Designing a nanobody against a clostridial cupin

The target is a cupin domain-containing protein from Clostridia, or possibly one domain of it.

Target sequence: MACYVKKSDVKKVVSGHGHGSWPMLGENQGCTNGCAAGISYYSSCDYTPAAVHDDQEGFYVISGKGRARIGEEEFELVPDMAFIAPAGTEHQMKSDNADEPVVVFWFHAQA

Starting nanobody: QVQLVESGGGPVEAGGSLRLSCAASGRTLDDLTIAWFRQAPGKEREFLSVLRPAYQYKSIADSVKGRFTMSRDPAKITVYLQMNGLKPEDTAVYYCAARDAKLNTLTRPPSNYDDWGQGTQVTVSS

Numbering runs sequentially along each chain. The nanobody's CDR2 loop initially meets target V13, P23, G26 to Q29, G34 and D55, while CDR3 lies along target A51 to D54. All structures and binding outcomes here are computed, with no laboratory measurement behind them. Each round makes substitutions in the working design, the best nanobody so far, and is judged against it.

1. Q: Binder Y57 rests on target G34 and hydrogen-bonds to target D55, while binder L106 lies against target V52, H53 and D54. Is Y57->I/L106->I predicted to bind worse?

A: Yes, worse. I57 shifts to target A36 and H108, I106 keeps only V52, and binder N-terminal to CDR3, Q56 and K65 lose hydrogen bonds to target E27 and N33. Losing the tyrosine hydroxyl and leucine's reach may both matter.

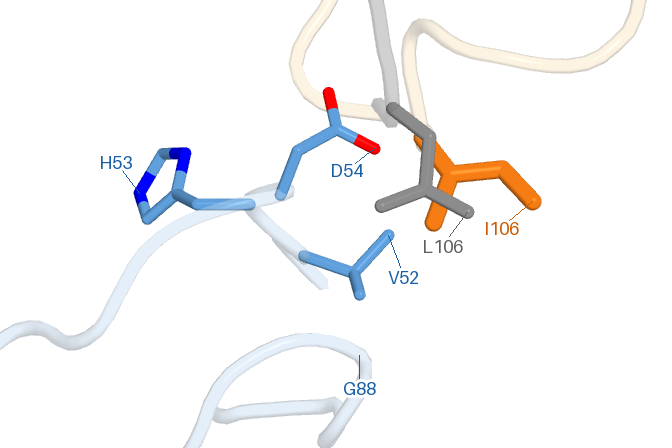
L106->I beside target V52, H53, D54 and G88, with the old side chain gray, the new one orange and target residues blue. In every panel, a dashed line is a polar contact in that particular model; the text goes by what most predictions agree on, which may be fewer bonds.

2. Q: Binder Y55 sits on target V13 and P23, and binder Q56 hydrogen-bonds with target P23 and E27 to Q29. For predicted affinity, is Y55->W/Q56->N positive, negative or null?

A: Positive, most likely, and both substitutions enter the working design. W55 also reaches target S21 and W106, while N56 gives up P23 but stays bonded to E27, N28 and Q29. The larger ring plausibly covers this mostly nonpolar patch better, though neither change is tested alone.

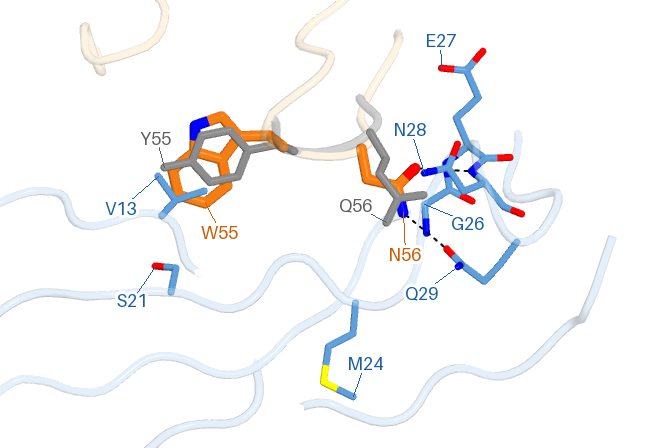
Y55->W/Q56->N with target V13, S21, M24 and G26 to Q29.

3. Q: Binder L106 contacts target V52 to D54, and binder R108 leans on D54 with a backbone hydrogen bond. Does L106->A/R108->K push predicted affinity up or down?

A: Down. A106 loses leucine's packing, and the backbone bond to target V52 now comes from it instead of binder N104. K108 touches D54 without the hydrogen bond. Smaller side chains probably leave this stretch less well covered.

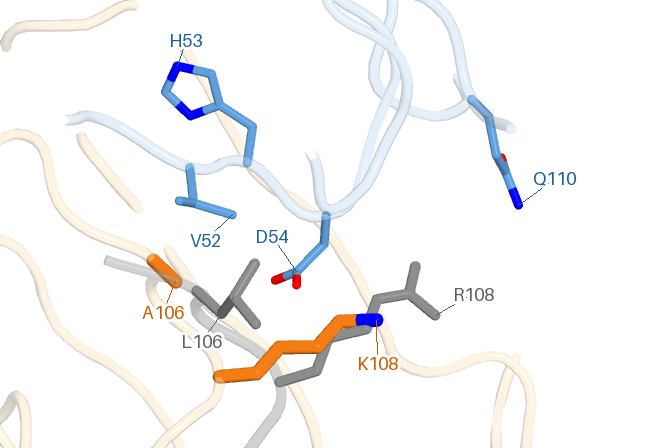
L106->A/R108->K with target V52, H53, D54 and Q110.

4. Q: Binder A54 only grazes target V13 and P23. Is A54->N likely to gain or lose affinity?

A: Likely to lose a great deal. The variant has no reliably modelled binding position. A larger, polar side chain may fit poorly between binder W55 and the target's nonpolar patch.

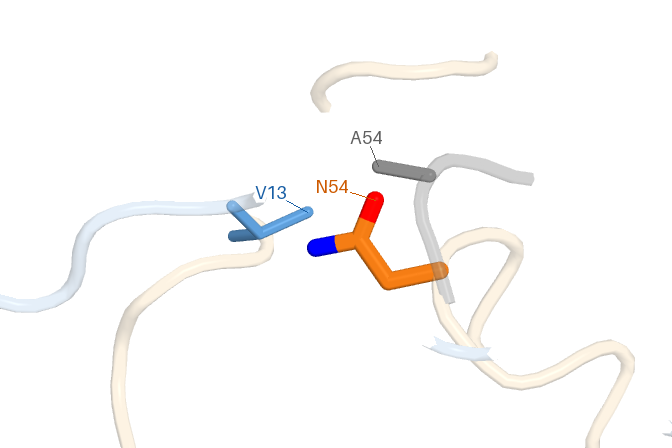
A54->N near target V13.

5. Q: Binder W55 covers target V13, S21, P23 and W106, and binder K58 forms a salt bridge with target E27. Would W55->N/K58->H strengthen the predicted grip?

A: No, it weakens it greatly, and the complex cannot be modelled with confidence. Asparagine lacks the broad ring and histidine is mostly uncharged, so lost packing, lost charge pairing or both could be responsible.

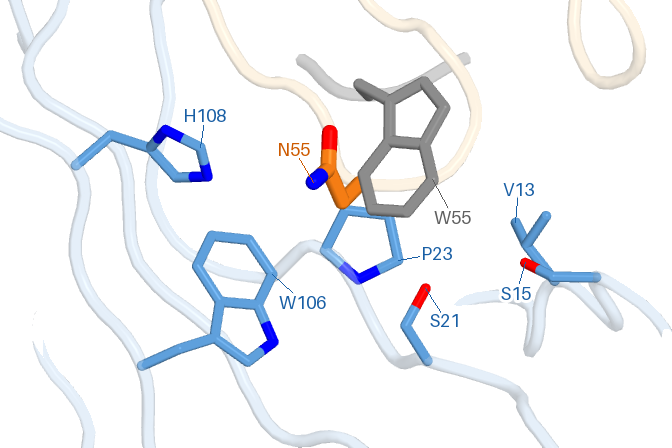
W55->N with target V13, S15, S21, P23, W106 and H108.

6. Q: Binder A54 skims target V13 and P23, while binder N56 hydrogen-bonds along target E27 to Q29. True or false: A54->M/N56->R is predicted to outperform the working design?

A: False, it is expected to underperform badly. No dependable binding arrangement emerges. Both replacements are much longer, and they may crowd a region where short residues sit close to the target.

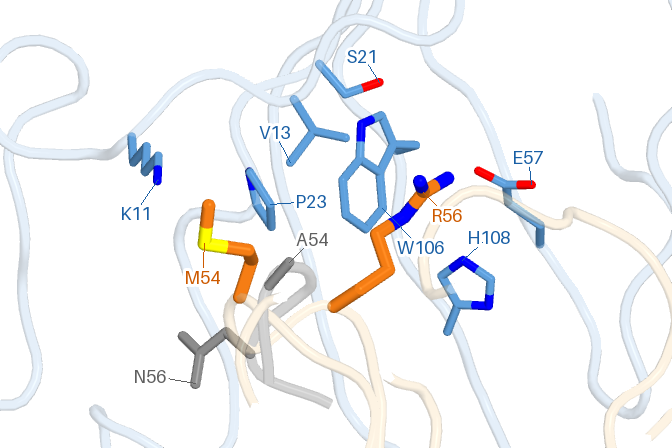
A54->M/N56->R laid onto the earlier design's pose, with target K11, V13, S21, P23, E57, W106 and H108.

7. Q: Binder T107 hydrogen-bonds to target D54 through its backbone and side chain. Is T107->S going to bind worse in the model?

A: No, about equally, so threonine stays. S107 keeps the backbone bond but not the side-chain one, which suggests the latter adds little.

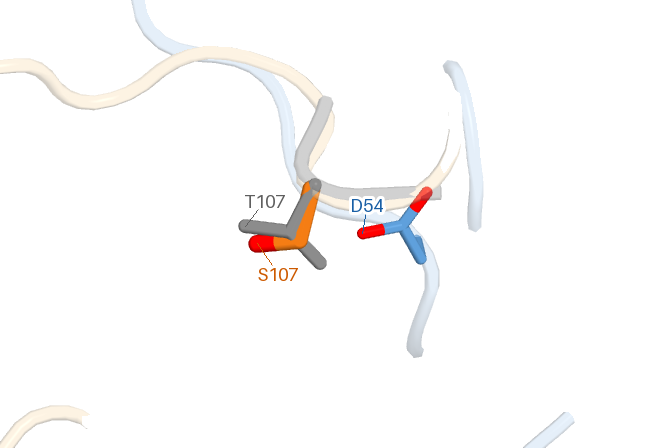
T107->S beside target D54.

8. Q: Binder S59 only just reaches target Q110. Should S59->Y be rated positive, negative or null for predicted affinity?

A: Positive, most likely, and it joins the working design. Y59 lies against target N33 and Q110, while binder R108 gains a salt bridge to target D54 and a hydrogen bond to Q110. The ring seems to fill space that serine leaves open, perhaps also steadying R108.

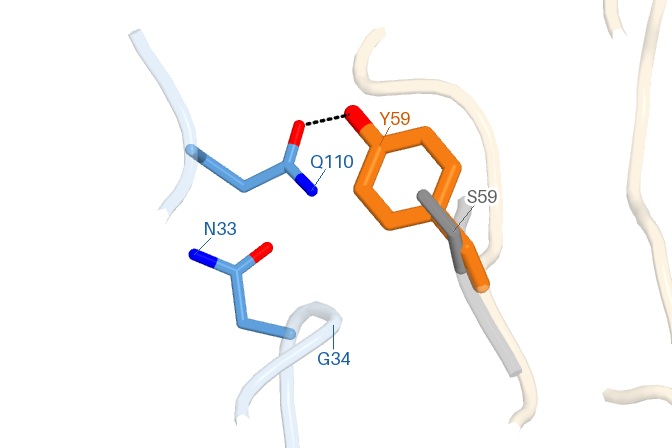
S59->Y with target N33, G34 and Q110.

9. Q: Binder A54 brushes target V13 and P23, and binder W55 covers those residues and S21. In your view, does A54->F/W55->V move predicted affinity up or down?

A: Down, sharply, with no trustworthy model of the complex. An aromatic ring at 54 apparently cannot stand in for one at 55. Crowding by phenylalanine and valine's short reach are both possible causes.

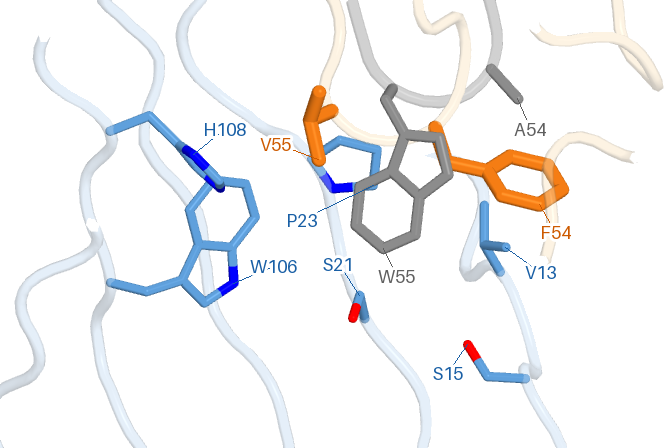
A54->F/W55->V with target V13, S15, S21, P23, W106 and H108.

10. Q: Binder L51 has only glancing contact with target E27, as binder A54 does with target V13 and P23. Is L51->M/A54->N expected to gain or lose affinity?

A: Expected to lose heavily. M51 remains peripheral, but N54 presses on V13 and binder W55 comes away from target V13, S21 and P23. New contacts from binder Y57 and K58 do not compensate. Asparagine may be displacing the tryptophan, consistent with round 4.

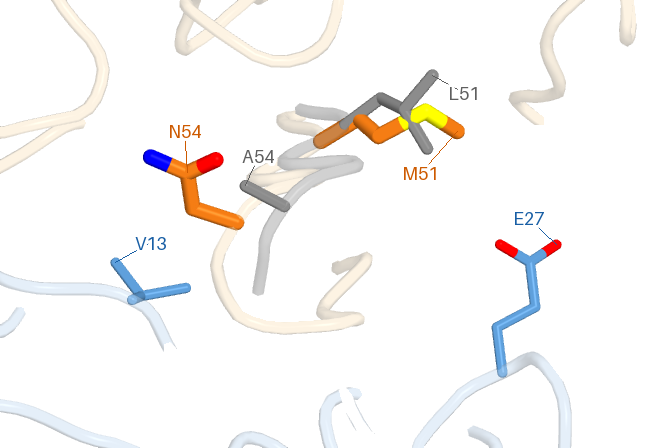
L51->M/A54->N with target V13 and E27.

11. Q: Binder N104 touches target A51 and pairs backbones with target V52, while binder L106 spans V52 to D54. Would N104->G/L106->F tighten the modelled grip?

A: No, it loosens it greatly. F106 keeps leucine's partners and adds target G88, but G104 makes no lasting contact. Glycine's flexibility may release the backbone pairing, although the bulky phenylalanine could share the blame.

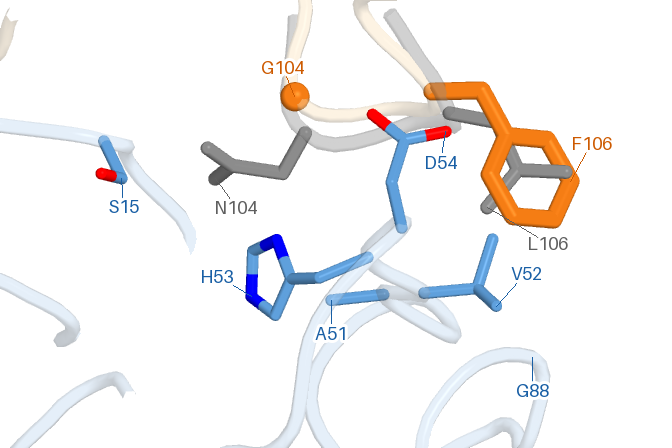
N104->G/L106->F with target S15, A51 to D54 and G88.

12. Q: Binder N104 and L106 still line target A51 to D54. True or false: N104->Q/L106->Q would beat the working design in predicted binding?

A: True, and both are carried forward. Q104 keeps its contacts and reaches target S15 with a hydrogen bond. Q106 retains leucine's packing and adds a backbone bond to V52. Long, unbranched polar residues seem to suit this partly polar surface, though their contributions cannot be separated.

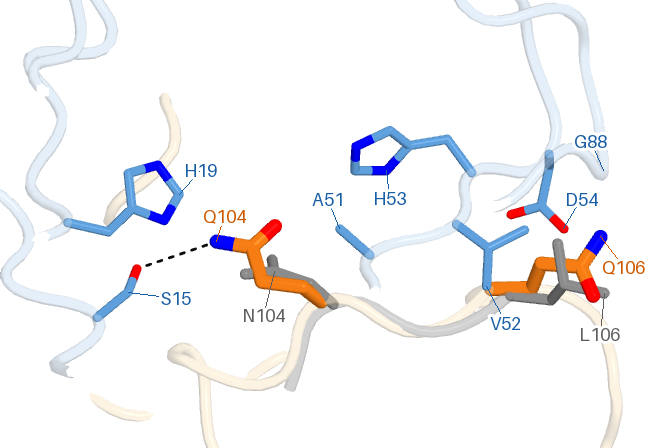
N104->Q/L106->Q with target S15, H19, A51 to D54 and G88.

13. Q: Binder I34, in CDR1, makes no regular target contact, and binder T107 hydrogen-bonds to target D54. Is I34->L/T107->K predicted to bind worse?

A: Yes, worse. L34 stays out of the interface, and K107 lies against target V52 and D54 without threonine's hydrogen bonds. Binder Q104 and Q106 both lose contacts with V52 while binder T105 gains one, suggesting that CDR3 slips.

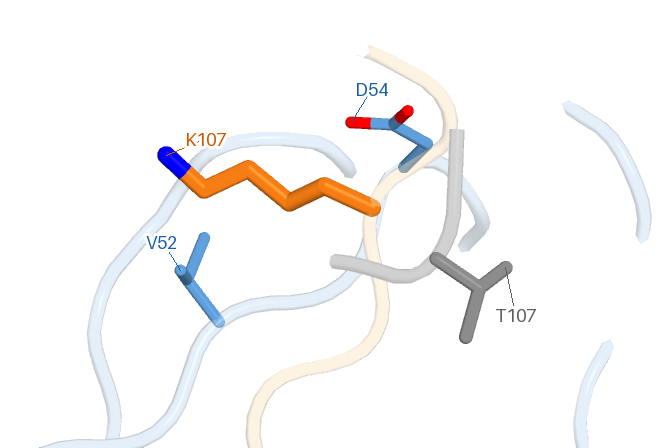
T107->K with target V52 and D54.

14. Q: With binder T107 hydrogen-bonded to target D54 as before, is T107->K alone positive, negative or null for predicted affinity?

A: Negative, most likely. Lysine again forms no salt bridge, binder Q104 loses its backbone bond to target V52, and binder Q106 leaves V52 and H53. This substitution is enough to do harm without I34->L, apparently by shifting the loop.

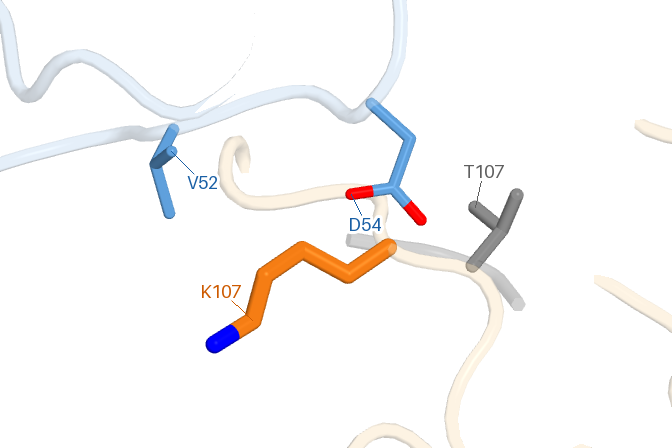
T107->K beside target V52 and D54.

15. Q: Binder T105 makes only marginal contact with target V52. Would you expect T105->L to push affinity up or down?

A: Neither direction, the prediction suggests, so it is not kept. L105 is just as marginal, which probably explains the tie. A new hydrogen bond from binder K102 to the backbone of target V14 brings no clear benefit.

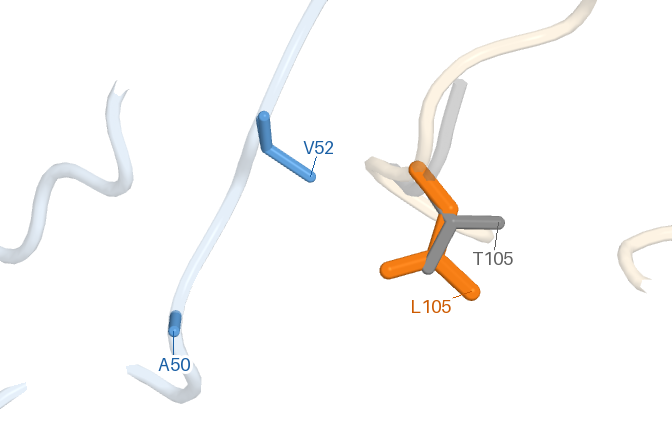
T105->L near target A50 and V52.

16. Q: Binder T105 grazes target V52, and binder T107 hydrogen-bonds to target D54. Is T105->L/T107->K likely to gain or lose affinity?

A: Likely neither, and the working design stands. Here K107 keeps the backbone bond and forms a salt bridge with D54, while binder R108 loses its bond to target Q110. Compared with round 14, L105 appears to offset lysine's cost, though its faint contact does not explain how.

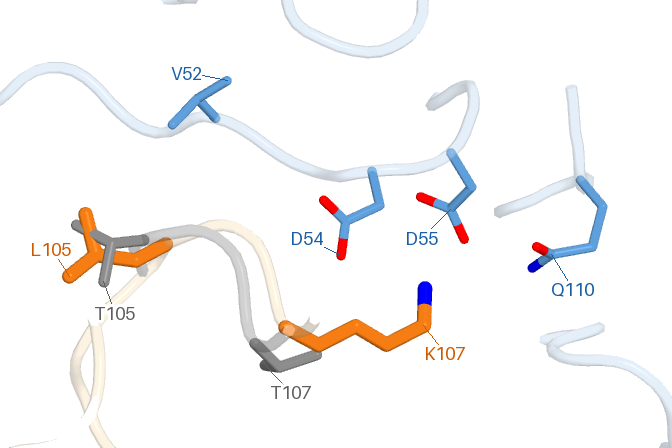
T105->L/T107->K with target V52, D54, D55 and Q110.

17. Q: Binder A54 still sits at the fringe of target V13 and P23. Would A54->N strengthen the predicted grip of the current working design?

A: No, it weakens it, though less severely than in round 4. N54 touches the same residues just as lightly, so the contacts offer no explanation.

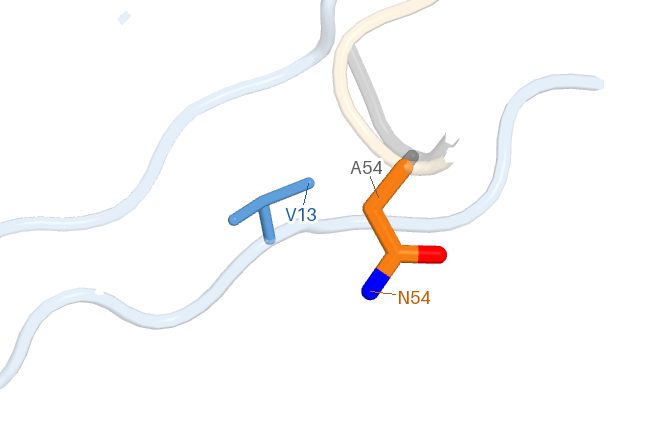
A54->N beside target V13.

The best design overall comes from round 12 and carries Y55->W/Q56->N/S59->Y/N104->Q/L106->Q. It is predicted to bind far better than the starting nanobody, with a confidently modelled interface.

Final sequence: QVQLVESGGGPVEAGGSLRLSCAASGRTLDDLTIAWFRQAPGKEREFLSVLRPAWNYKYIADSVKGRFTMSRDPAKITVYLQMNGLKPEDTAVYYCAARDAKLQTQTRPPSNYDDWGQGTQVTVSS

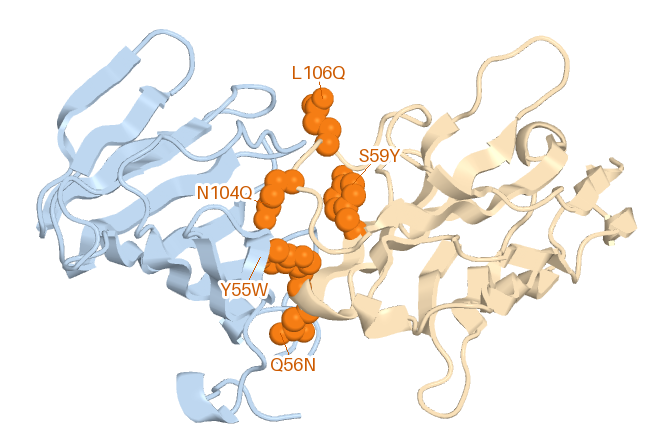
The whole final complex, with the target pale blue, the binder pale orange and side chains that differ from the start as orange spheres.

In CDR2, the predictions favor a broad aromatic residue at binder 55 over target V13, S21 and P23, and a short amide at 56 that bonds along target M24 and E27 to Q29. Tyrosine at 59 fills the space by target N33 and Q110. The best design also keeps binder Y57 on target G34, K58 paired with target E27 and framework K65 bonded to target N33, though none is tested alone.

In CDR3, they favor glutamines at binder 104 and 106, pairing with the backbone of target V52, with Q104 also reaching target S15. Threonine or serine at 107 and arginine at 108 engage target D54, while 105 accepts threonine or leucine.

The predictions argue against enlarging binder A54, since every variant that does so fares worse despite alanine's slight contact. They also discourage lysine at 107 unless leucine accompanies it at 105. On evidence from paired substitutions only, avoid small residues at 55, arginine at 56, glycine at 104, and alanine, isoleucine or phenylalanine at 106.